Engineer: The target is a sigma factor-like helix-turn-helix DNA-binding protein from an unclassified Sphingomonas: MTRRAREAAELVRLAAAIDTLPMAERAVYLLGAVDGLDYPRIGFRLGLSVEEVERLTASAVLAVSRALDRDDEPQKPQE

The starting antibody Fv, numbered sequentially along its heavy chain (HC) and light chain (LC), is: VH: EVQLVQSGAEVKKPGESLKISCKGSGYDVSDQNLGWVRQMPGKGLEWMGIIGLHDGDIRYSPSFQGQVTISADKSITTAYLQWSSLKASDTAMYYCARLHLNLEESVLHWGQGTLVTVSS VL: DIVMTQTPLSSPVTLGQPASISCRSSQSLLARIELLLTYWLQQRPGQPPRLLIYEASKRASGVPDRFSGSGAGTDFTLKISRVEAEDVGVYYCMQADDNPRTFGGGTKVEIK

Structure prediction before any mutation:
């Protein structure tokens, strides 16, 4: 498998993990990670407080990280 | 339960000033934004700009930068759209709108509209 | 600015027949917007706009199931499976991912 094919497969896995997020978490994650917006600008665009954006970002990052780690290797049950 | 209530229709002459309003209720407006949308007679919708009610940050669409003033009074949860000198081409319906996301859906609330007529 | 191009400009439809409206963005929405902040609006005569579809394909609360949305990348579509008299009006696509927010030019749906 070429480097480009492996990178494309990783993007598909990431997209699938993002698709599992609740609406606001998905929006905040994509605007931050893909569009590069900071928290105040994300909040301005979405009608959310900076505190809400921070909370949603943390939850989204954790959920995506757990989804990607589970797919990469077998692990003992996690909390 | 979110409501956006706009000020009433206006009939004006060219050169006059005007300030119209949009009052929000049913949500915490300190962390929200409101936008203004123009609809010229028989034409489509155009975003004019957005203001954050908490900090007063304003993002104008380029074609409206310098043409209107957007402002807010967060103590009464109200956004404003102002002209210092109206032109006949400012004749239009003006809507305020609020885009908000929650965990379940994306929501777009609209005011009832304010008709502004500018004629000699 | 992201230009949203709607077709057709006018869609006269026989009552009870389907209607289909297309919107194309001037920039790819896959990596940047993910269609997440892509909307369809309805404006009935004399009324403010009303949200029909968010995230390109999800119906807003209270929207009948005869309305459906689909799309990928730069292209997305609103369909009305059976047009009713109350569906007369102008339909707009909209994006809110990039500033300024922009609308399509509108499609007038009318009964012929």
């Amino acid at each position: 498998m070429t480097r480009r094919a492996r990178e494309a497969a990783e993007l598909v896995r990431l997209a699938a993990a993002i698709d599992t997020l609740p609406m606001a978490e998905r929006a905040v994650y994509l605007l931050g990670a893909v569009d590069g917006l900071d928290y105040p600008r994300i909040g301005f665009r979405l009608g959310l407080s900076v505190e809400e954006v921070e909370r949603l970002t943390a939850s989204a990052v954790l959920a995506v990280s757990r989804a990607l780690d589970r797919d990469d290797e077998p692990q003992k049950p996690q909390e | 339960e979110v409501q956006l209530v706009q000020s009433g229709a206006e009939v004006k002459k060219p050169g006059e000033s005007l300030k119209i309003s949009c009052k929000g209720s049913g949500y915490d407006v300190s962390d929200q934004n409101l936008g203004w949308v123009r609809q010229m007679p028989g034409k489509g919708l155009e975003w004019m700009g957005i203001i954050g009610l908490h900090d007063g940050d304003i993002r104008y669409s380029p074609s409206f930068q310098g043409q209107v003033t957007i402002s807010a009074d967060k103590s009464i949860t109200t956004a404003y759209l102002q002209w210092s000198s109206l032109k006949a081409s400012d004749t239009a319906m003006y809507y305020c709108a609020r885009l908000h996301l929650n965990l379940e859906e994306s929501v777009l609330h609209w005011g009832q509209g304010t008709l502004v007529t500018v004629s000699s | 600015d992201i230009v949203m191009t709607q077709t057709p400009l006018s869609s006269p439809v026989t009552l009870g027949q389907p209607a289909s409206i297309s919107c194309r963005s001037s920039q790819s929405l896959l990596a940047r917007i993910e269609l997440l902040l892509t909307y369809w609006l309805q404006q009935r005569p004399g009324q403010p706009p009303r949200l029909l579809i968010y995230e390109a394909s999800k119906r807003a609360s209270g929207v009948p199931d005869r309305f459906s949305g689909s799309g990928a990348g730069t292209d997305f579509t609103l369909k009305i499976s059976r047009v009713e008299a109350e569906d007369v009006g102008v339909y707009y696509c909209m994006q809110a991912d990039d500033n300024p927010r922009t609308f399509g030019g509108g499609t007038k749906v009318e009964i012929k």

Analyst: Every structure and change in binding here is a prediction, not a measurement.

Engineer: Does LC Arg101 to Lys, in CDR-L3, weaken or strengthen the grip on the target?

Analyst: The starting design has no reliable pose, so the arginine's partners are unknown. The predicted grip weakens, and the starting design remains the incumbent. Lysine keeps the charge and loses the guanidinium group, but this mutant cannot be placed either, leaving the cause open.

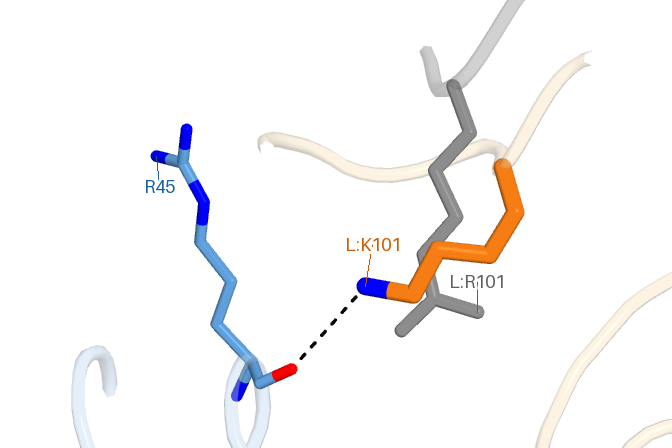
LC Arg101 to Lys, with the old side chain in gray, the new one in orange and target Arg45 in blue. Dashes in these pictures mark polar contacts in a single prediction; only those that persist from model to model count as bonds in the text.

Engineer: After LC Ala96 to Trp, in the same loop, how well does the antibody bind?

Analyst: The alanine's contacts are also unknown. Predicted binding is about as good as before, so alanine stays. The much larger side chain brings no dependable pose.

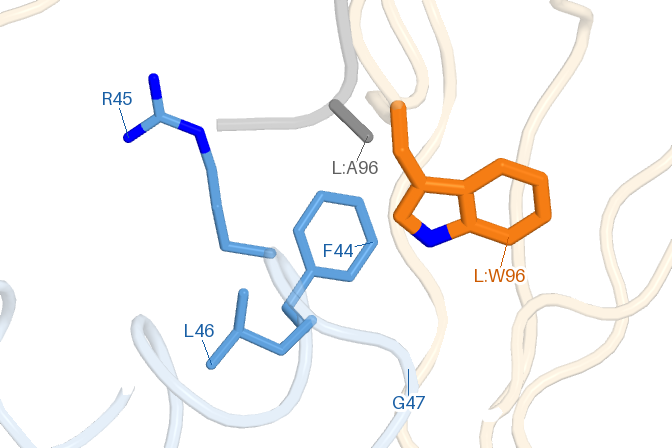
LC Ala96 to Trp, with target Phe44, Arg45 and Leu46, the old binder laid onto the new pose.

Engineer: Is LC Ala31 to Trp, in CDR-L1, tolerated without loss of affinity?

Analyst: No partner can be assigned to this alanine. The replacement is tolerated, with predicted affinity essentially unchanged, but is not kept. Placement stays uncertain despite the added aromatic surface.

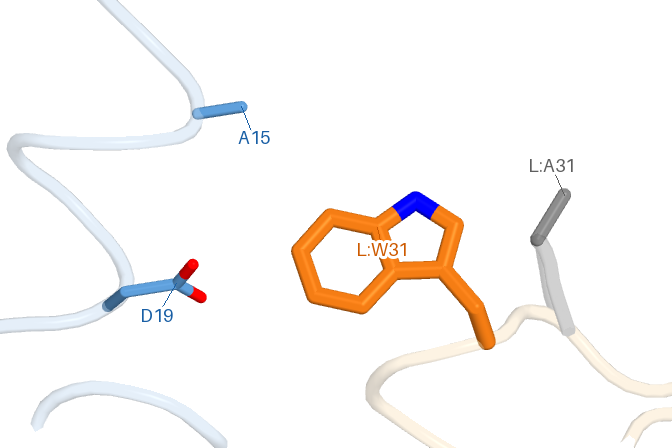
LC Ala31 to Trp, with target Ala15 and Asp19, the old binder superimposed on the new pose.

Engineer: Does LC Glu55 to Arg, in CDR-L2, loosen or tighten the grip?

Analyst: What the glutamate touches is unresolved. The modelled grip loosens, so glutamate stays. Reversing the charge may be unfavorable, though there is no trustworthy pose to show why.

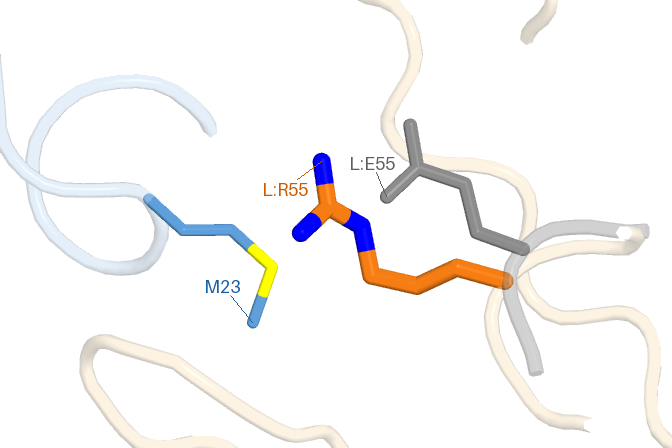
LC Glu55 to Arg, with target Met23, the old binder laid onto the new pose.

Engineer: How well does it bind after HC Asn33 to Asp, in CDR-H1?

Analyst: The asparagine has no established contacts. The mutant is expected to bind less well and is dropped. Aspartate adds a negative charge and removes a hydrogen-bond donor, but the unsettled pose cannot show whether either matters.

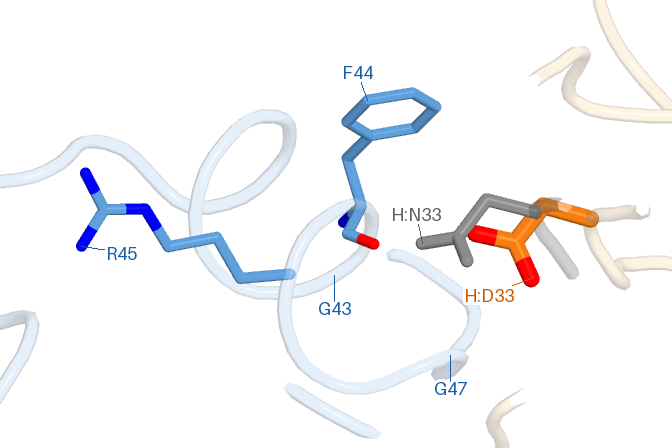
HC Asn33 to Asp, with target Gly43, Phe44, Arg45 and Gly47.

Engineer: Is HC Leu103 to Asn, in CDR-H3, tolerated?

Analyst: The leucine's partners are uncertain. Computed affinity holds about level, and the incumbent stands. Trading a hydrophobic side chain for a polar one leaves the pose in doubt.

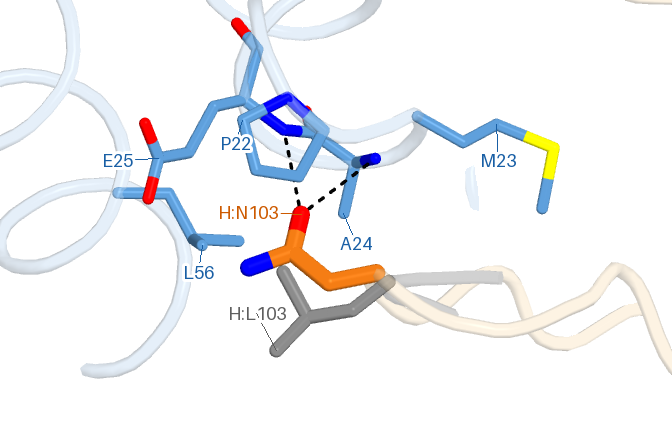
HC Leu103 to Asn, with target Pro22, Met23, Ala24 and Glu25.

Engineer: Does HC Leu101 to Trp, also in CDR-H3, weaken or strengthen binding?

Analyst: This leucine cannot be placed against the target either. Predicted binding weakens, so the mutant is set aside. The indole may be too bulky, a tentative reading without a reliable pose.

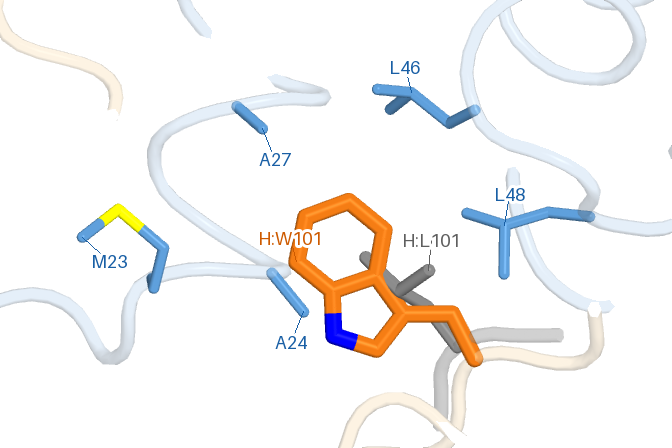
HC Leu101 to Trp, with target Met23, Ala24 and Leu46, the old binder superimposed on the new pose.

Engineer: After HC His100 to Arg, next door, how well does it bind?

Analyst: The histidine has no assignable contacts. Binding is predicted to improve, and this mutant becomes the incumbent. There is now a credible pose, in which the arginine forms a salt bridge with target Glu52, hydrogen-bonds to the backbone of target Gly47 and rests against target Leu48. Its reach and dependable positive charge probably help anchor the loop.

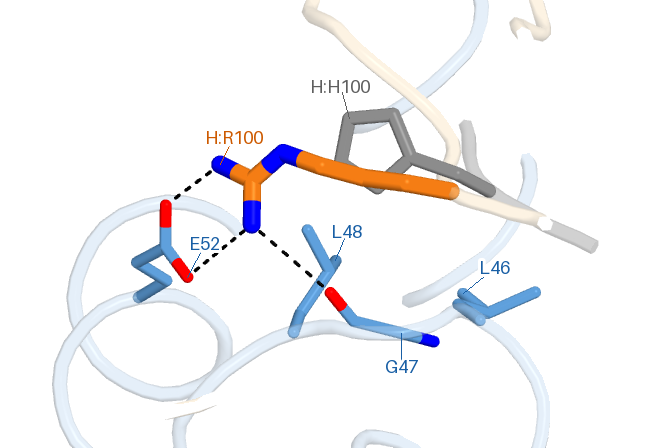
HC His100 to Arg, with target Leu46, Gly47, Leu48 and Glu52.

Engineer: Is LC Asn99 to Glu, in CDR-L3, tolerated without loss of affinity?

Analyst: The asparagine makes no lasting contact with the target. Predicted affinity actually improves, so the replacement joins HC Arg100 in the incumbent. The glutamate only grazes target Phe44, which hardly explains the gain. Attraction to the neighboring target Arg45 may contribute.

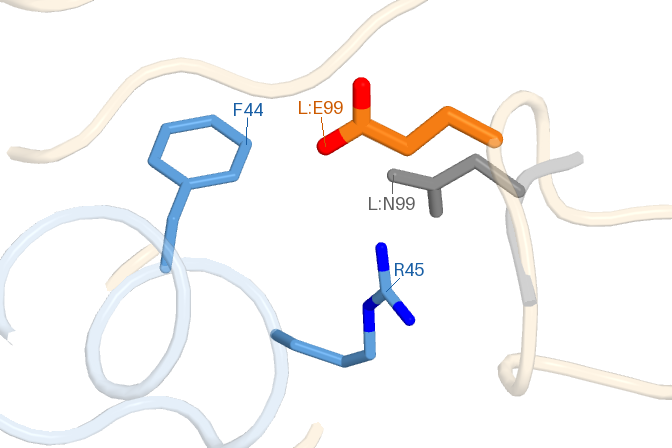
LC Asn99 to Glu, with target Phe44 and Arg45.

Engineer: Does LC Glu55 to Asp weaken or strengthen the grip?

Analyst: In the incumbent, this glutamate lies against target Met23 and forms a salt bridge with target Arg26. The predicted grip is essentially unchanged, so glutamate stays. Aspartate preserves both contacts, while elsewhere LC Glu34 comes near the like-charged target Asp19. Since arginine fares worse at LC position 55, negative charge seems to matter more than length.

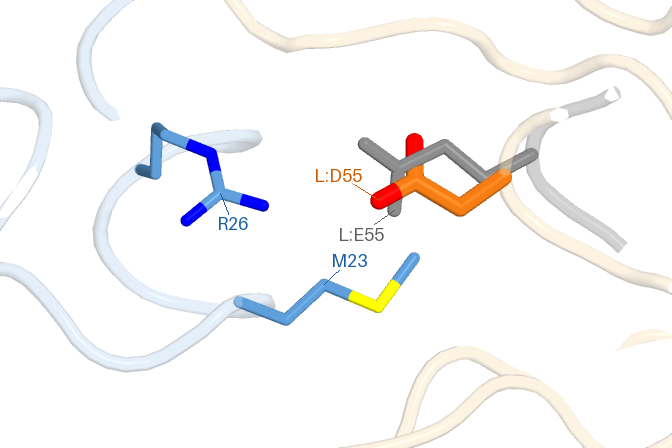
LC Glu55 to Asp, with target Met23 and Arg26.

Engineer: How well does it bind after HC Glu105 to Ile, in CDR-H3?

Analyst: The glutamate just brushes target Met23. The mutant is expected to bind less well and is discarded. Isoleucine makes the same faint contact, so the contacts do not account for the loss.

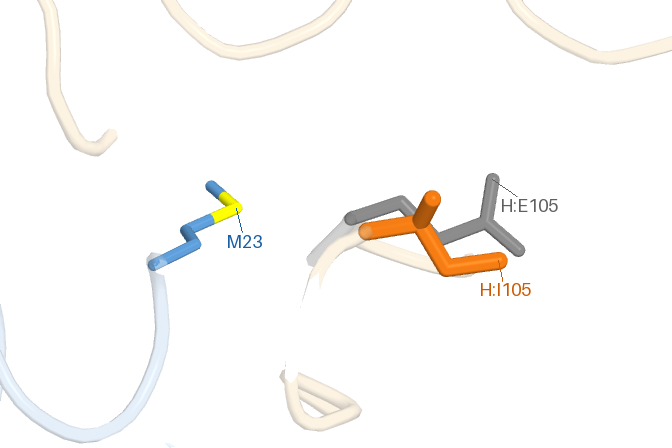
HC Glu105 to Ile, with target Met23.

Engineer: Is HC Asp31 to Glu, in CDR-H1, tolerated?

Analyst: The aspartate lightly touches target Gly47 and Ser49. Modelled affinity is about the same, and the incumbent stands. The longer acid gives up those contacts and approaches target Glu51. The like charges apparently cost little, perhaps because they meet at the edge of the interface.

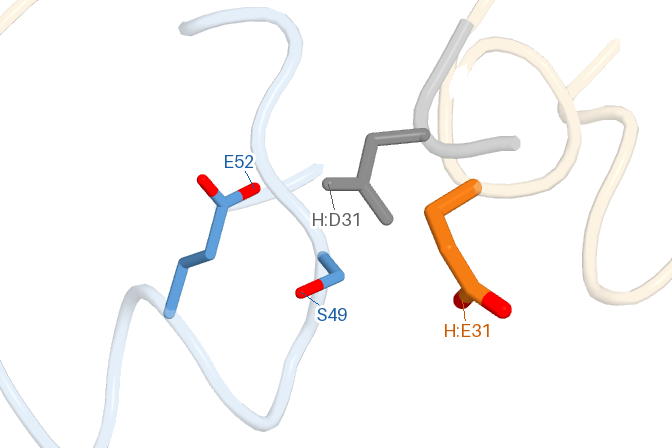
HC Asp31 to Glu, with target Ser49 and Glu52.

Engineer: Does LC Leu30 to Tyr, in CDR-L1, loosen or tighten the grip?

Analyst: The leucine skims target Leu31 and Asp35. The predicted grip hardly changes, so leucine stays. Tyrosine reaches target Leu30, Val34 and Asp35, but probably too lightly for its ring to add useful packing.

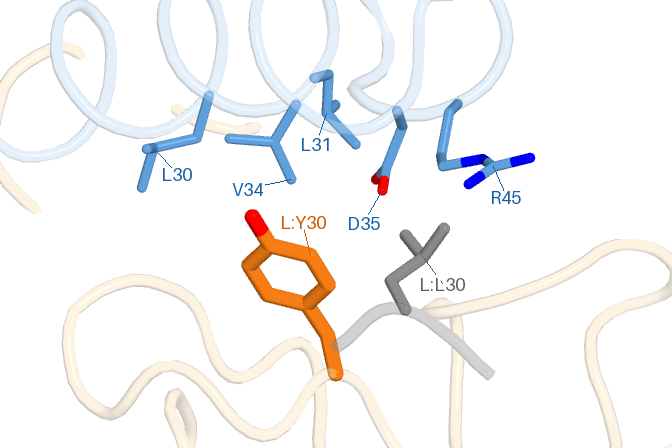
LC Leu30 to Tyr, with target Leu30, Leu31, Val34 and Asp35.

Engineer: After HC Asp31 to Asn, how well does it bind?

Analyst: The aspartate still has only glancing contact with target Gly47 and Ser49. The mutant is predicted to bind about as well and is not carried forward. Asparagine settles against target Ser49, but with both acids and an amide faring alike, charge here seems unimportant.

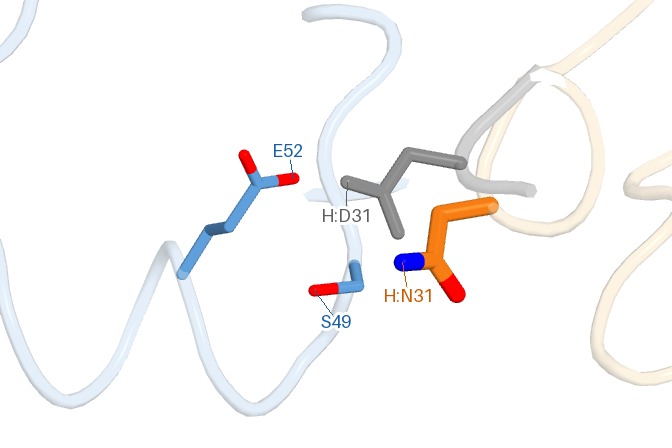
HC Asp31 to Asn, with target Ser49 and Glu52.

Engineer: Is HC Leu101 to Val tolerated without loss of affinity?

Analyst: In the incumbent, this CDR-H3 leucine sits against target Met23 and Leu46, sharing a backbone hydrogen bond with the latter. Predicted affinity improves, and the replacement is kept. Valine retains those contacts and adds packing with target Ala24. A compact side chain probably lets the loop sit more snugly, which would also fit the loss with tryptophan in the starting design.

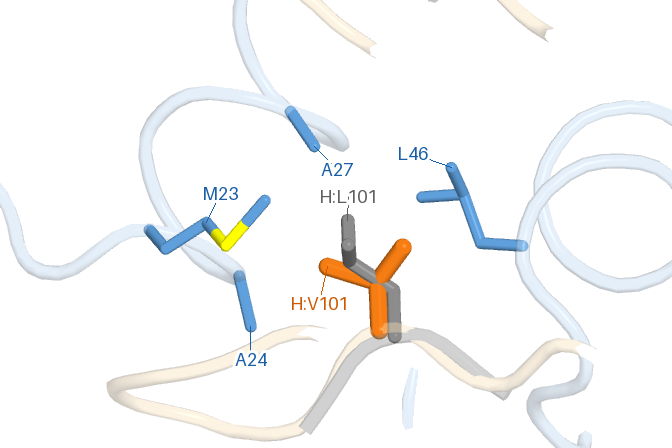
HC Leu101 to Val, with target Met23, Ala24, Ala27 and Leu46.

Engineer: Which design is best overall?

Analyst: The one combining HC His100 to Arg, LC Asn99 to Glu and HC Leu101 to Val. It is predicted to bind far better than the start, with a confidently modelled interface. Its sequence is: VH: EVQLVQSGAEVKKPGESLKISCKGSGYDVSDQNLGWVRQMPGKGLEWMGIIGLHDGDIRYSPSFQGQVTISADKSITTAYLQWSSLKASDTAMYYCARLRVNLEESVLHWGQGTLVTVSS VL: DIVMTQTPLSSPVTLGQPASISCRSSQSLLARIELLLTYWLQQRPGQPPRLLIYEASKRASGVPDRFSGSGAGTDFTLKISRVEAEDVGVYYCMQADDEPRTFGGGTKVEIK

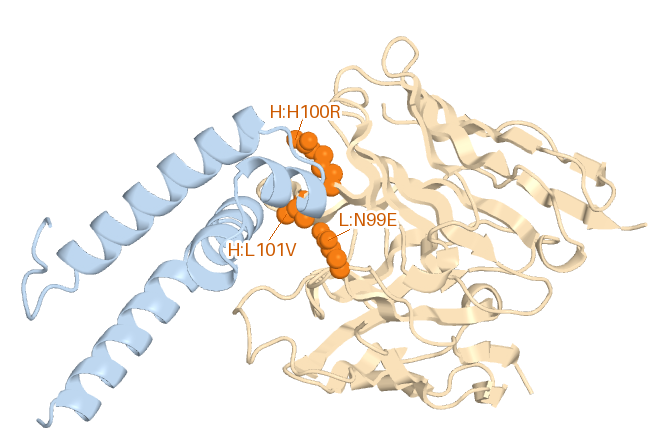
The whole final complex, with the target in pale blue, the binder in pale orange and the side chains that differ from the start as orange spheres.

Engineer: What does this target want from a binder?

Analyst: The predictions favor an interface built around CDR-H3. That means a long, positive side chain at HC position 100 to reach target Glu52, and a compact hydrophobic one at HC position 101 against target Met23, Ala24 and Leu46. HC Leu103 adds packing with target Pro22 and backbone hydrogen bonds to target Met23 and Ala24.

They also favor acids facing the target's arginines. LC Glu55 pairs with target Arg26, and in the final model LC Glu99 forms salt bridges with target Arg41 and Arg45, although these are absent when it is first introduced. Target Phe44 is surrounded by HC Asn33, Ile50, Asp57 and Arg59. HC Asn33 also hydrogen-bonds to its backbone, which may be why the amide is preferred to aspartate.

The predictions argue against great bulk at HC position 101, a positive charge at LC position 55 and an acid at HC position 33. They also disfavor LC Arg101 to Lys and HC Glu105 to Ile, for reasons the contacts do not reveal.